Designing a minibinder for the thioredoxin domain of MT1366

The starting design is an 83-residue helical minibinder: VFERVRARYEALEAEIRREGQERLAEQFSVLFNIMFNYFEENFRRAVEAGDEERIREVRRQPEETFDELEDIFERLLRRALAQ

It sits against the thioredoxin domain of MT1366, an uncharacterized Mycobacterium tuberculosis protein: NAAASTDADRALSTPSGVTEITEANFEDEVIVRSDEVPVVVLLWSPRSEVCVDLLDTLSGLAAAAKGKWSLASVNVDVAPRVAQIFGVQAVPTVVALAAGQPISSFQGLQPADQLSRWVDSLLS

The predicted pose of the binder on its target:
């Protein structure tokens, strides 16, 4: 897949572990993938500055994780039915899945050090 | 509409279990209950607010969203059985 958002944002489309989720790839990239490593699902909107900041922070943590967990992004403006499957009332919402089941979640912006501790807890 | 969605869920969940795919059935059950509770909560809020337009939307949405969840787990079941 040579999907690029823009030339300037081309690095956005699949840095280590970051995958844009749609109805078409949800089963492979979230459900099946979560049997291999924890999948952190970020439900976000590009219309929200808070969501964009959280995506940036989590993307950095996912790159540092080197595949120990995977970041999956759901743009609720594009894939609202996926967001509804996760029961999301507001963005940003983050849900961690392991073995196809939600194991932890939170809503809203969190400090980067808390995010780091939270993702580290998924590996223990 | 909630009763129809629940009946469809129960039928597929039972089929997945009959095929020996208990783990897949558990995954389906967890996501279904999250989705179903979400729509029940939204419906209750819309009724409490007297928002007739939102009530009509929330009555329609569970079936559309369940269509996607159902398709996902039917495909996962077929893949599990083909292997």
């Amino acid at each position: 897949n040579a999907a690029a958002s823009t030339d300037a944002d081309r690095a956005l489309s699949t840095p280590s572990g970051v995958t844009e989720i749609t109805e078409a790839n949800f089963e492979d990239e979230v459900i099946v993938r979560s049997d291999e490593v924890p999948v952190v699902v970020l439900l976000w909107s590009p219309r929200s500055e808070v969501c964009v900041d959280l995506l940036d922070t989590l993307s950095g943590l996912a790159a540092a994780a080197k595949g120990k967990w995977s970041l999956a992004s759901v743009n609720v403006d594009v894939a609202p039915r996926v967001a509804q499957i996760f029961g999301v009332q507001a963005v940003p919402t983050v849900v961690a899945l392991a073995a196809g089941q939600p194991i932890s979640s939170f809503q809203g912006l969190q400090p980067a050090d808390q995010l780091s501790r939270w993702v580290d807890s998924l590996l223990s | 509409v909630f009763e129809r969605v629940r009946a469809r869920y129960e039928a597929l969940e039972a089929e997945i279990r009959r095929e020996g795919q208990e783990r897949l059935a558990e995954q389906f059950s967890v996501l279904f209950n999250i989705m179903f509770n979400y729509f029940e909560e939204n419906f209750r809020r819309a009724v409490e607010a007297g928002d007739e337009e939102r009530i009509r939307e929330v009555r329609r949405q569970p079936e559309e969203t369940f269509d996607e969840l159902e398709d996902i787990f039917e495909r996962l079941l077929r893949r599990a059985l083909a292997q």

All structures and binding effects here are predicted by computation, not measured.

The binder's second helix lays L31, I34 and M35 over a hydrophobic patch formed by target F26, I85 and F86, with binder Y38 and F39 beside target Q84. Its third helix adds L69, I72 and L76 to this nonpolar surface. Salt bridges line the rim, joining binder R23 to target D35, binder E64 to target R81, and binder R75 and R79 to the target's acidic E27 and D28 region. Each trial alters the baseline, meaning the best binder so far.

What does R23G do to the starting design? It ranks worse and is dropped. Binder R23 forms a salt bridge with target D35, and the variant has no reliable placement. Glycine removes the charge and tends to loosen helices, so either effect could be responsible.

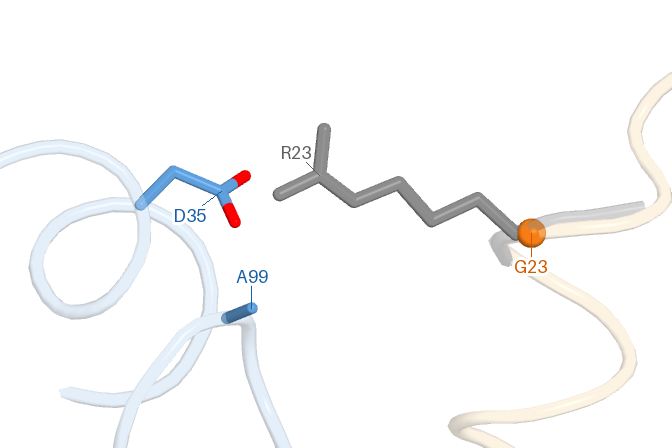
R23G is overlaid on the earlier pose near target D35 and A99, with the old side chain gray, the new orange and target residues blue. Here and below, any dashes link polar atoms that lie close in one sampled model; only those that persist from model to model count as bonds in the text.

How does V1E, at the binder's amino terminus, fare? It is predicted to boost binding and becomes the baseline. Neither residue makes steady contact with the target. Binder L31 gains a contact with target P102, but the contacts do not explain how this follows from the change.

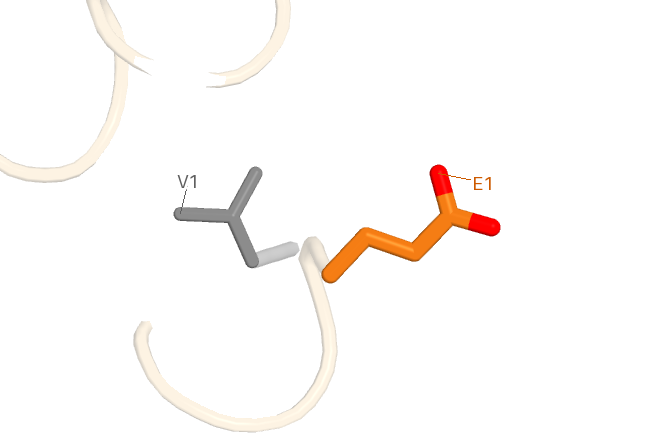
V1E is shown, with no target residue near enough to draw.

What happens with Q27S/V30L/M35V in the second helix? The variant is far less likely to bind, by the model, and is discarded. In the baseline, binder Q27 hydrogen-bonds to the backbone of target A99, while binder V30 and M35 meet target P102 and I85, respectively. The variant cannot be placed with confidence. Serine and valine may fall short of their partners, or leucine may crowd its site.

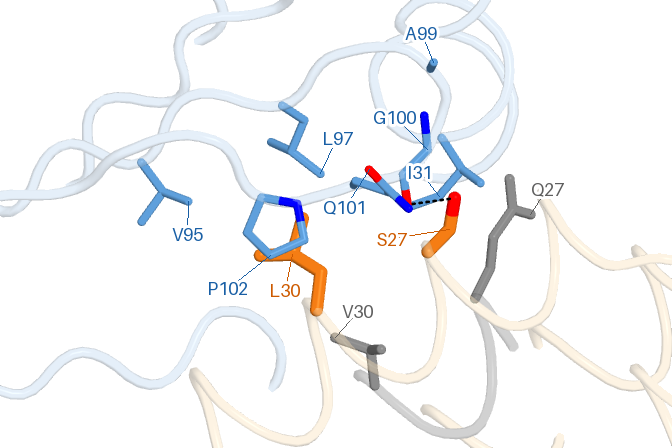
Q27S/V30L appears with target I31, V95, L97, A99, G100, Q101 and P102.

Does R23Y/Y38W help or hurt? It is expected to hurt greatly, so the baseline stays. Tyrosine cannot keep the salt bridge to target D35, and tryptophan puts a larger ring where binder Y38 lies along target Q84, G87, V88 and Q89. No dependable complex emerges, and either change could be at fault.

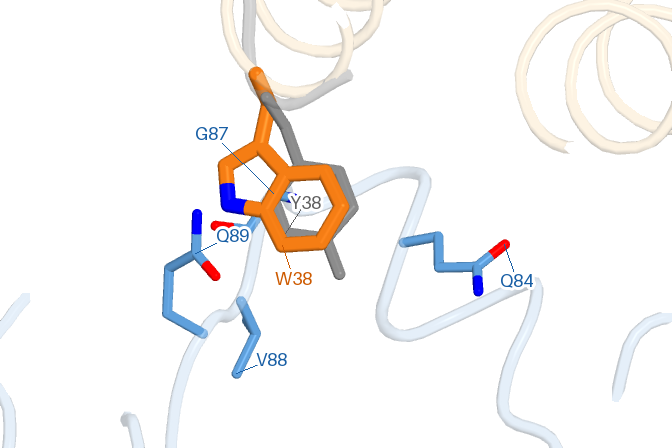
Y38W is overlaid on the earlier pose beside target Q84, G87, V88 and Q89.

Where does D71G/I72T, in the third helix, rank? Far worse, and it is set aside. Binder I72 rests against target F26 and E27, whereas binder D71 has no steady partner there. The variant's position is uncertain. Glycine may destabilize the helix, and threonine offers less nonpolar surface, but this pair cannot distinguish those explanations.

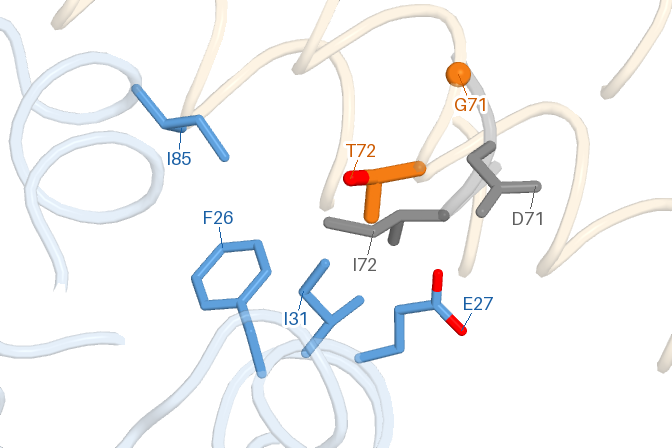
D71G/I72T is shown with target F26, E27, I31 and I85.

What follows from F39K alone? It is predicted to diminish binding sharply and is not kept. The ring of binder F39 lies against target Q84, and with lysine no convincing arrangement is found. A flexible, charged chain probably cannot replace that broad aromatic surface.

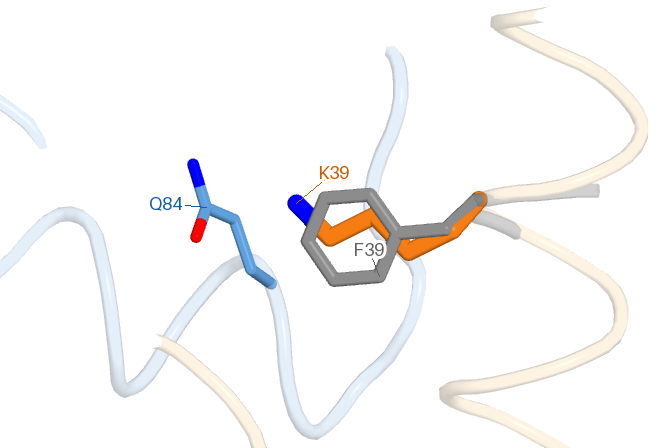
F39K is overlaid on the earlier pose next to target Q84.

How does I34M/Y38R compare with the baseline? It underperforms badly in silico and is dropped. Binder I34 normally meets target F86, and binder Y38 covers target Q84 and the loop from G87 to Q89. The variant has no trustworthy fit. Both replacements are more flexible and arginine adds charge, which may spoil the match in shape.

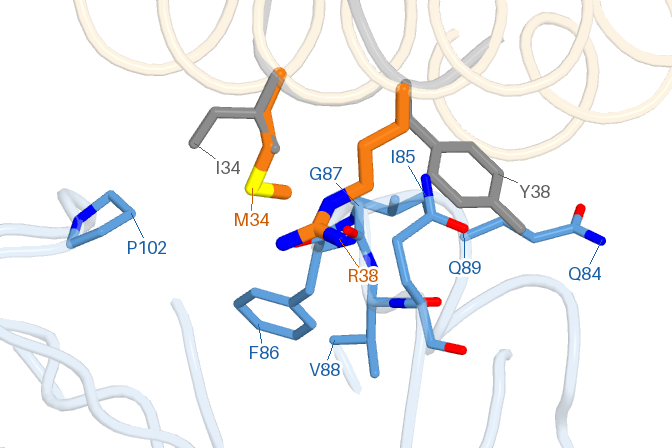
I34M/Y38R is overlaid on the earlier pose with target Q84, I85, F86, G87, V88, Q89 and P102.

What about Y38T/I72H? This pair ranks far worse, leaving the baseline intact. With no reliable complex, only the old contacts offer clues. Threonine is probably too short to cover the target's G87 to Q89 loop, while histidine brings a polar ring up to target F26. Neither change is tested alone.

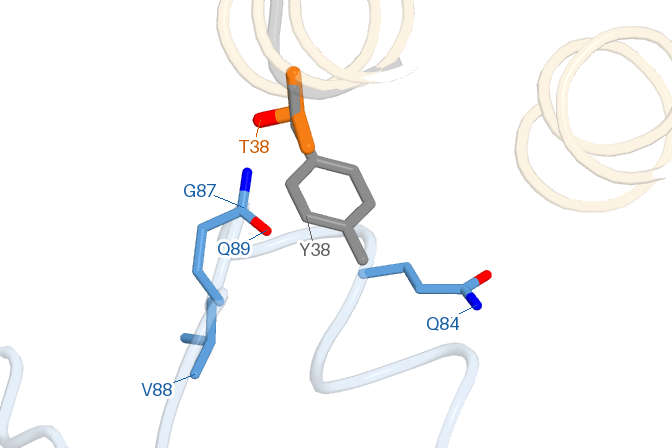
Y38T is overlaid on the earlier pose near target Q84, G87, V88 and Q89.

What is the effect of Q61E? The design is more likely to bind, by the model, and the change is carried forward. Binder Q61 only grazes target Q84, and the new glutamate has no steady contact. Its negative charge might suit the neighborhood of target R81, but no direct interaction accounts for the gain.

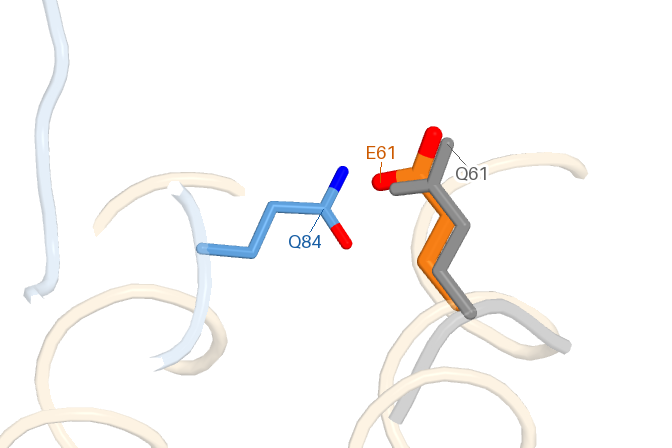
Q61E is shown beside target Q84.

How does E22D/V30T fare? It outperforms the baseline in silico and replaces it. Binder T30 keeps valine's contacts with target Q101 and P102 and adds a hydrogen bond to that glutamine. Threonine has nearly valine's shape but carries a hydroxyl, which plausibly suits this partly polar strand. Binder position 22 has no steady target contact before or after, although a contribution from it cannot be excluded.

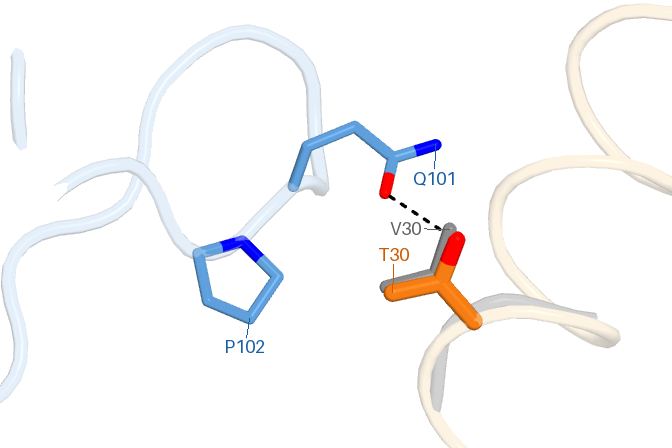
V30T appears with target Q101 and P102.

Does R79L help or hurt? It is expected to hurt severely, and arginine stays. In the baseline, binder R79 forms a salt bridge with target D28. Leucine offers this acidic surface no countercharge, and the variant finds no assured position. Because the change comes alone, it suggests that charge pairing matters at this edge.

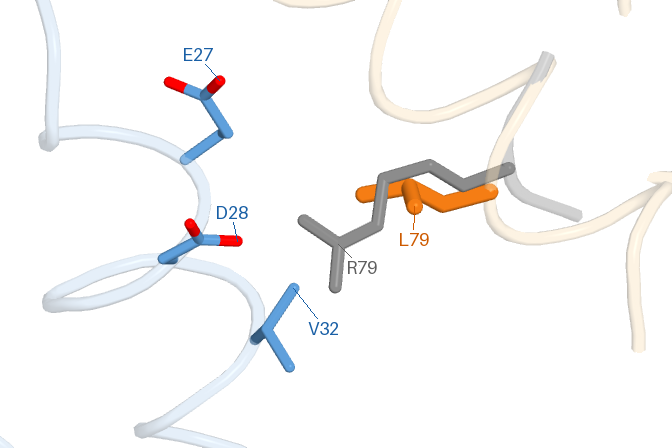
R79L is overlaid on the earlier pose near target E27, D28 and V32.

What comes of F39Y/I72V/L76F? Predicted binding is greatly diminished, and the changes are discarded. Binder F39 touches target Q84, binder I72 meets target F26 and E27, and binder L76 lies against target E27 and I31. The variant's placement is unresolved. An added hydroxyl at 39 or a ring at 76 could crowd the interface, while valine trims the side chain at 72, but their effects cannot be separated.

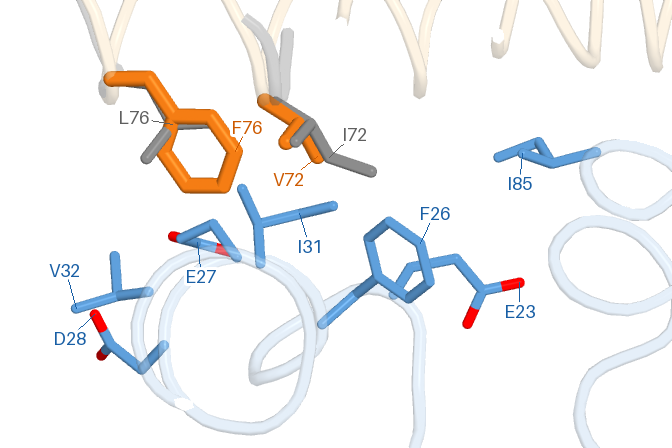
I72V/L76F is overlaid on the earlier pose with target E23, F26, E27, D28, I31, V32 and I85.

Where does E26D/E68L rank? Better, and both changes join the baseline. Binder L68 retains glutamate's contacts with target E23 and R81 and also reaches target I85. It probably extends the hydrophobic interface while removing repulsion from target E23. Binder D26 makes a backbone hydrogen bond to target Q101, which its predecessor only brushes, so the credit may be shared. Elsewhere, binder E64 gains a backbone hydrogen bond to target R81, and binder F73 meets target I31.

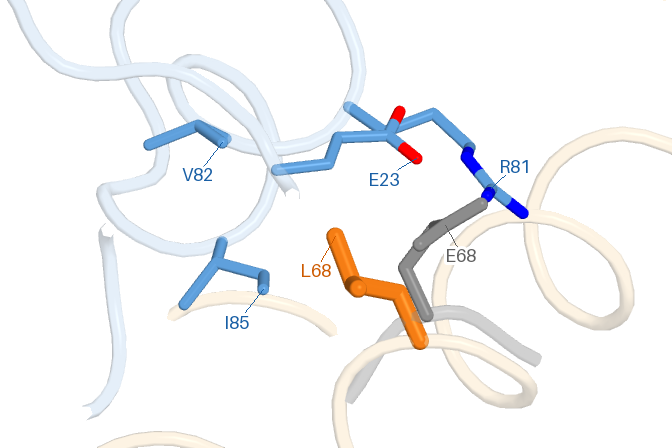
E68L is shown among target E23, R81, V82 and I85.

What happens with M35R/L68G/R75H? The variant is much less likely to bind, by the model, and is dropped. Binder M35 and L68 both touch target I85, and binder R75 pairs with target E27. No credible complex remains. Putting charge against a hydrophobic patch, deleting a side chain and replacing arginine with a shorter, mostly neutral residue are all plausible causes.

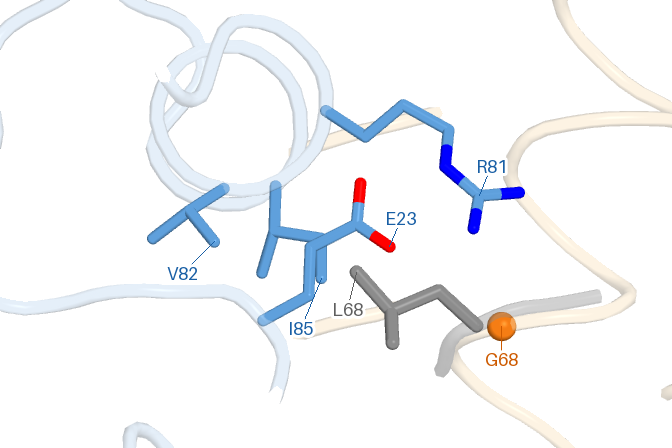
L68G is overlaid on the earlier pose near target E23, R81, V82 and I85.

How does Y9K/P62L/I72T compare? It is predicted to boost binding and becomes the baseline. Binder T72 keeps isoleucine's contacts with target F26 and E27, while binder positions 9 and 62 have no steady target contact in either form. Binder E61 gains a hydrogen bond to target Q84, binder E64 trades its backbone bond to target R81 for a salt bridge, and binder T65 reaches target I85. Binder N42 loses a hydrogen bond to target Q89, and binder F73 leaves target I31.

Replacing proline may let the third helix settle differently, though no change is isolated. Since threonine is tolerated at 72 here, glycine becomes the likelier culprit in D71G/I72T, with the caveat that the baselines differ.

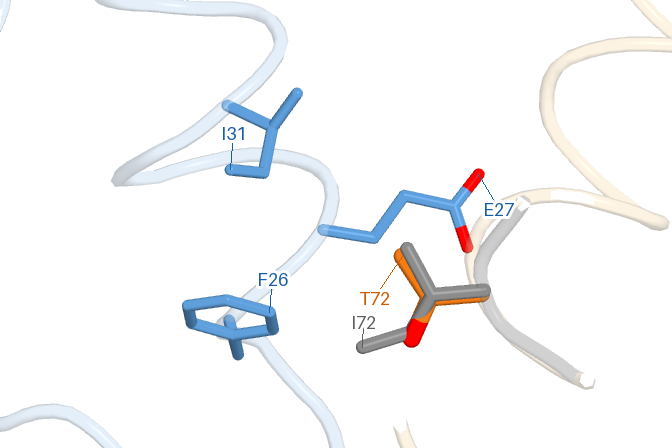
I72T appears with target F26, E27 and I31.

What does L68K/R75N do? It underperforms in silico and is not kept. Binder L68 touches target E23, R81, V82 and I85, whereas lysine keeps only target E23, adding a hydrogen bond to its backbone. Binder N75 hydrogen-bonds to target E27 in place of arginine's salt bridge. Binder Y38 also loses target V88, and binder T65 loses target R81. The new hydrogen bonds apparently do not repay the lost packing and charge pairing.

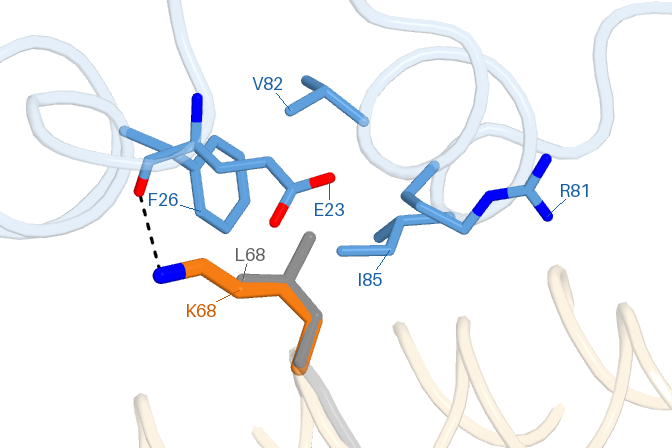
L68K is shown with target E23, F26, R81, V82 and I85.

How does N42L/T65W fare? It ranks far worse, so the baseline stands. Binder T65 nestles against target R81, Q84 and I85 and hydrogen-bonds to that glutamine, while binder N42 only skims target Q89. The variant cannot be reliably positioned. Tryptophan is probably too large for threonine's space, although N42L may contribute.

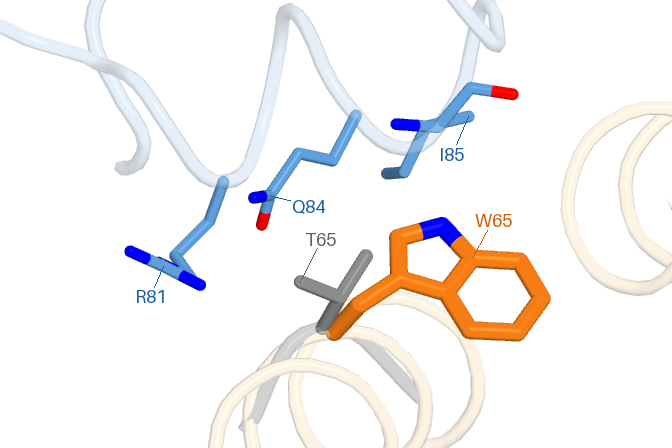
T65W is overlaid on the earlier pose beside target R81, Q84 and I85.

The best design overall carries V1E/Y9K/E22D/E26D/V30T/Q61E/P62L/E68L/I72T. It ranks far better than the start and has a confidently predicted interface. Its sequence is: EFERVRARKEALEAEIRREGQDRLADQFSTLFNIMFNYFEENFRRAVEAGDEERIREVRRELEETFDLLEDTFERLLRRALAQ

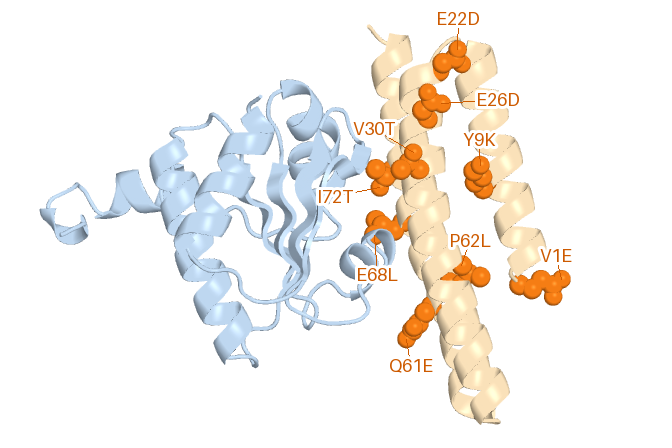
The final complex shows the target in pale blue and the binder in pale orange, with side chains that differ from the start as orange spheres.

The predictions favor a binder that covers the target's F26, I31, I85 and F86 with nonpolar side chains, here L31, I34, M35, L68, L69 and L76. Beside this core, they favor keeping the binder's aromatic Y38 and F39 against target Q84 and its adjoining loop. Compact threonines suit the partly polar borders, where binder T30 and T65 hydrogen-bond to target Q101 and Q84, respectively, and threonine is tolerated at binder position 72.

At the rim, the predictions favor complementary polar groups: binder R23 for target D35, binder R75 and R79 for the target's E27 and D28 region, binder E61 and E64 near target Q84 and R81, and binder Q27 for the backbone of target A99. Single changes most directly support keeping binder R23, F39 and R79, while most other preferences rest on combined changes. The modelled outcomes argue against removing rim arginines, putting glycine in the contacting helices, adding charge over the hydrophobic patch, and forcing bulky rings into closely fitted positions.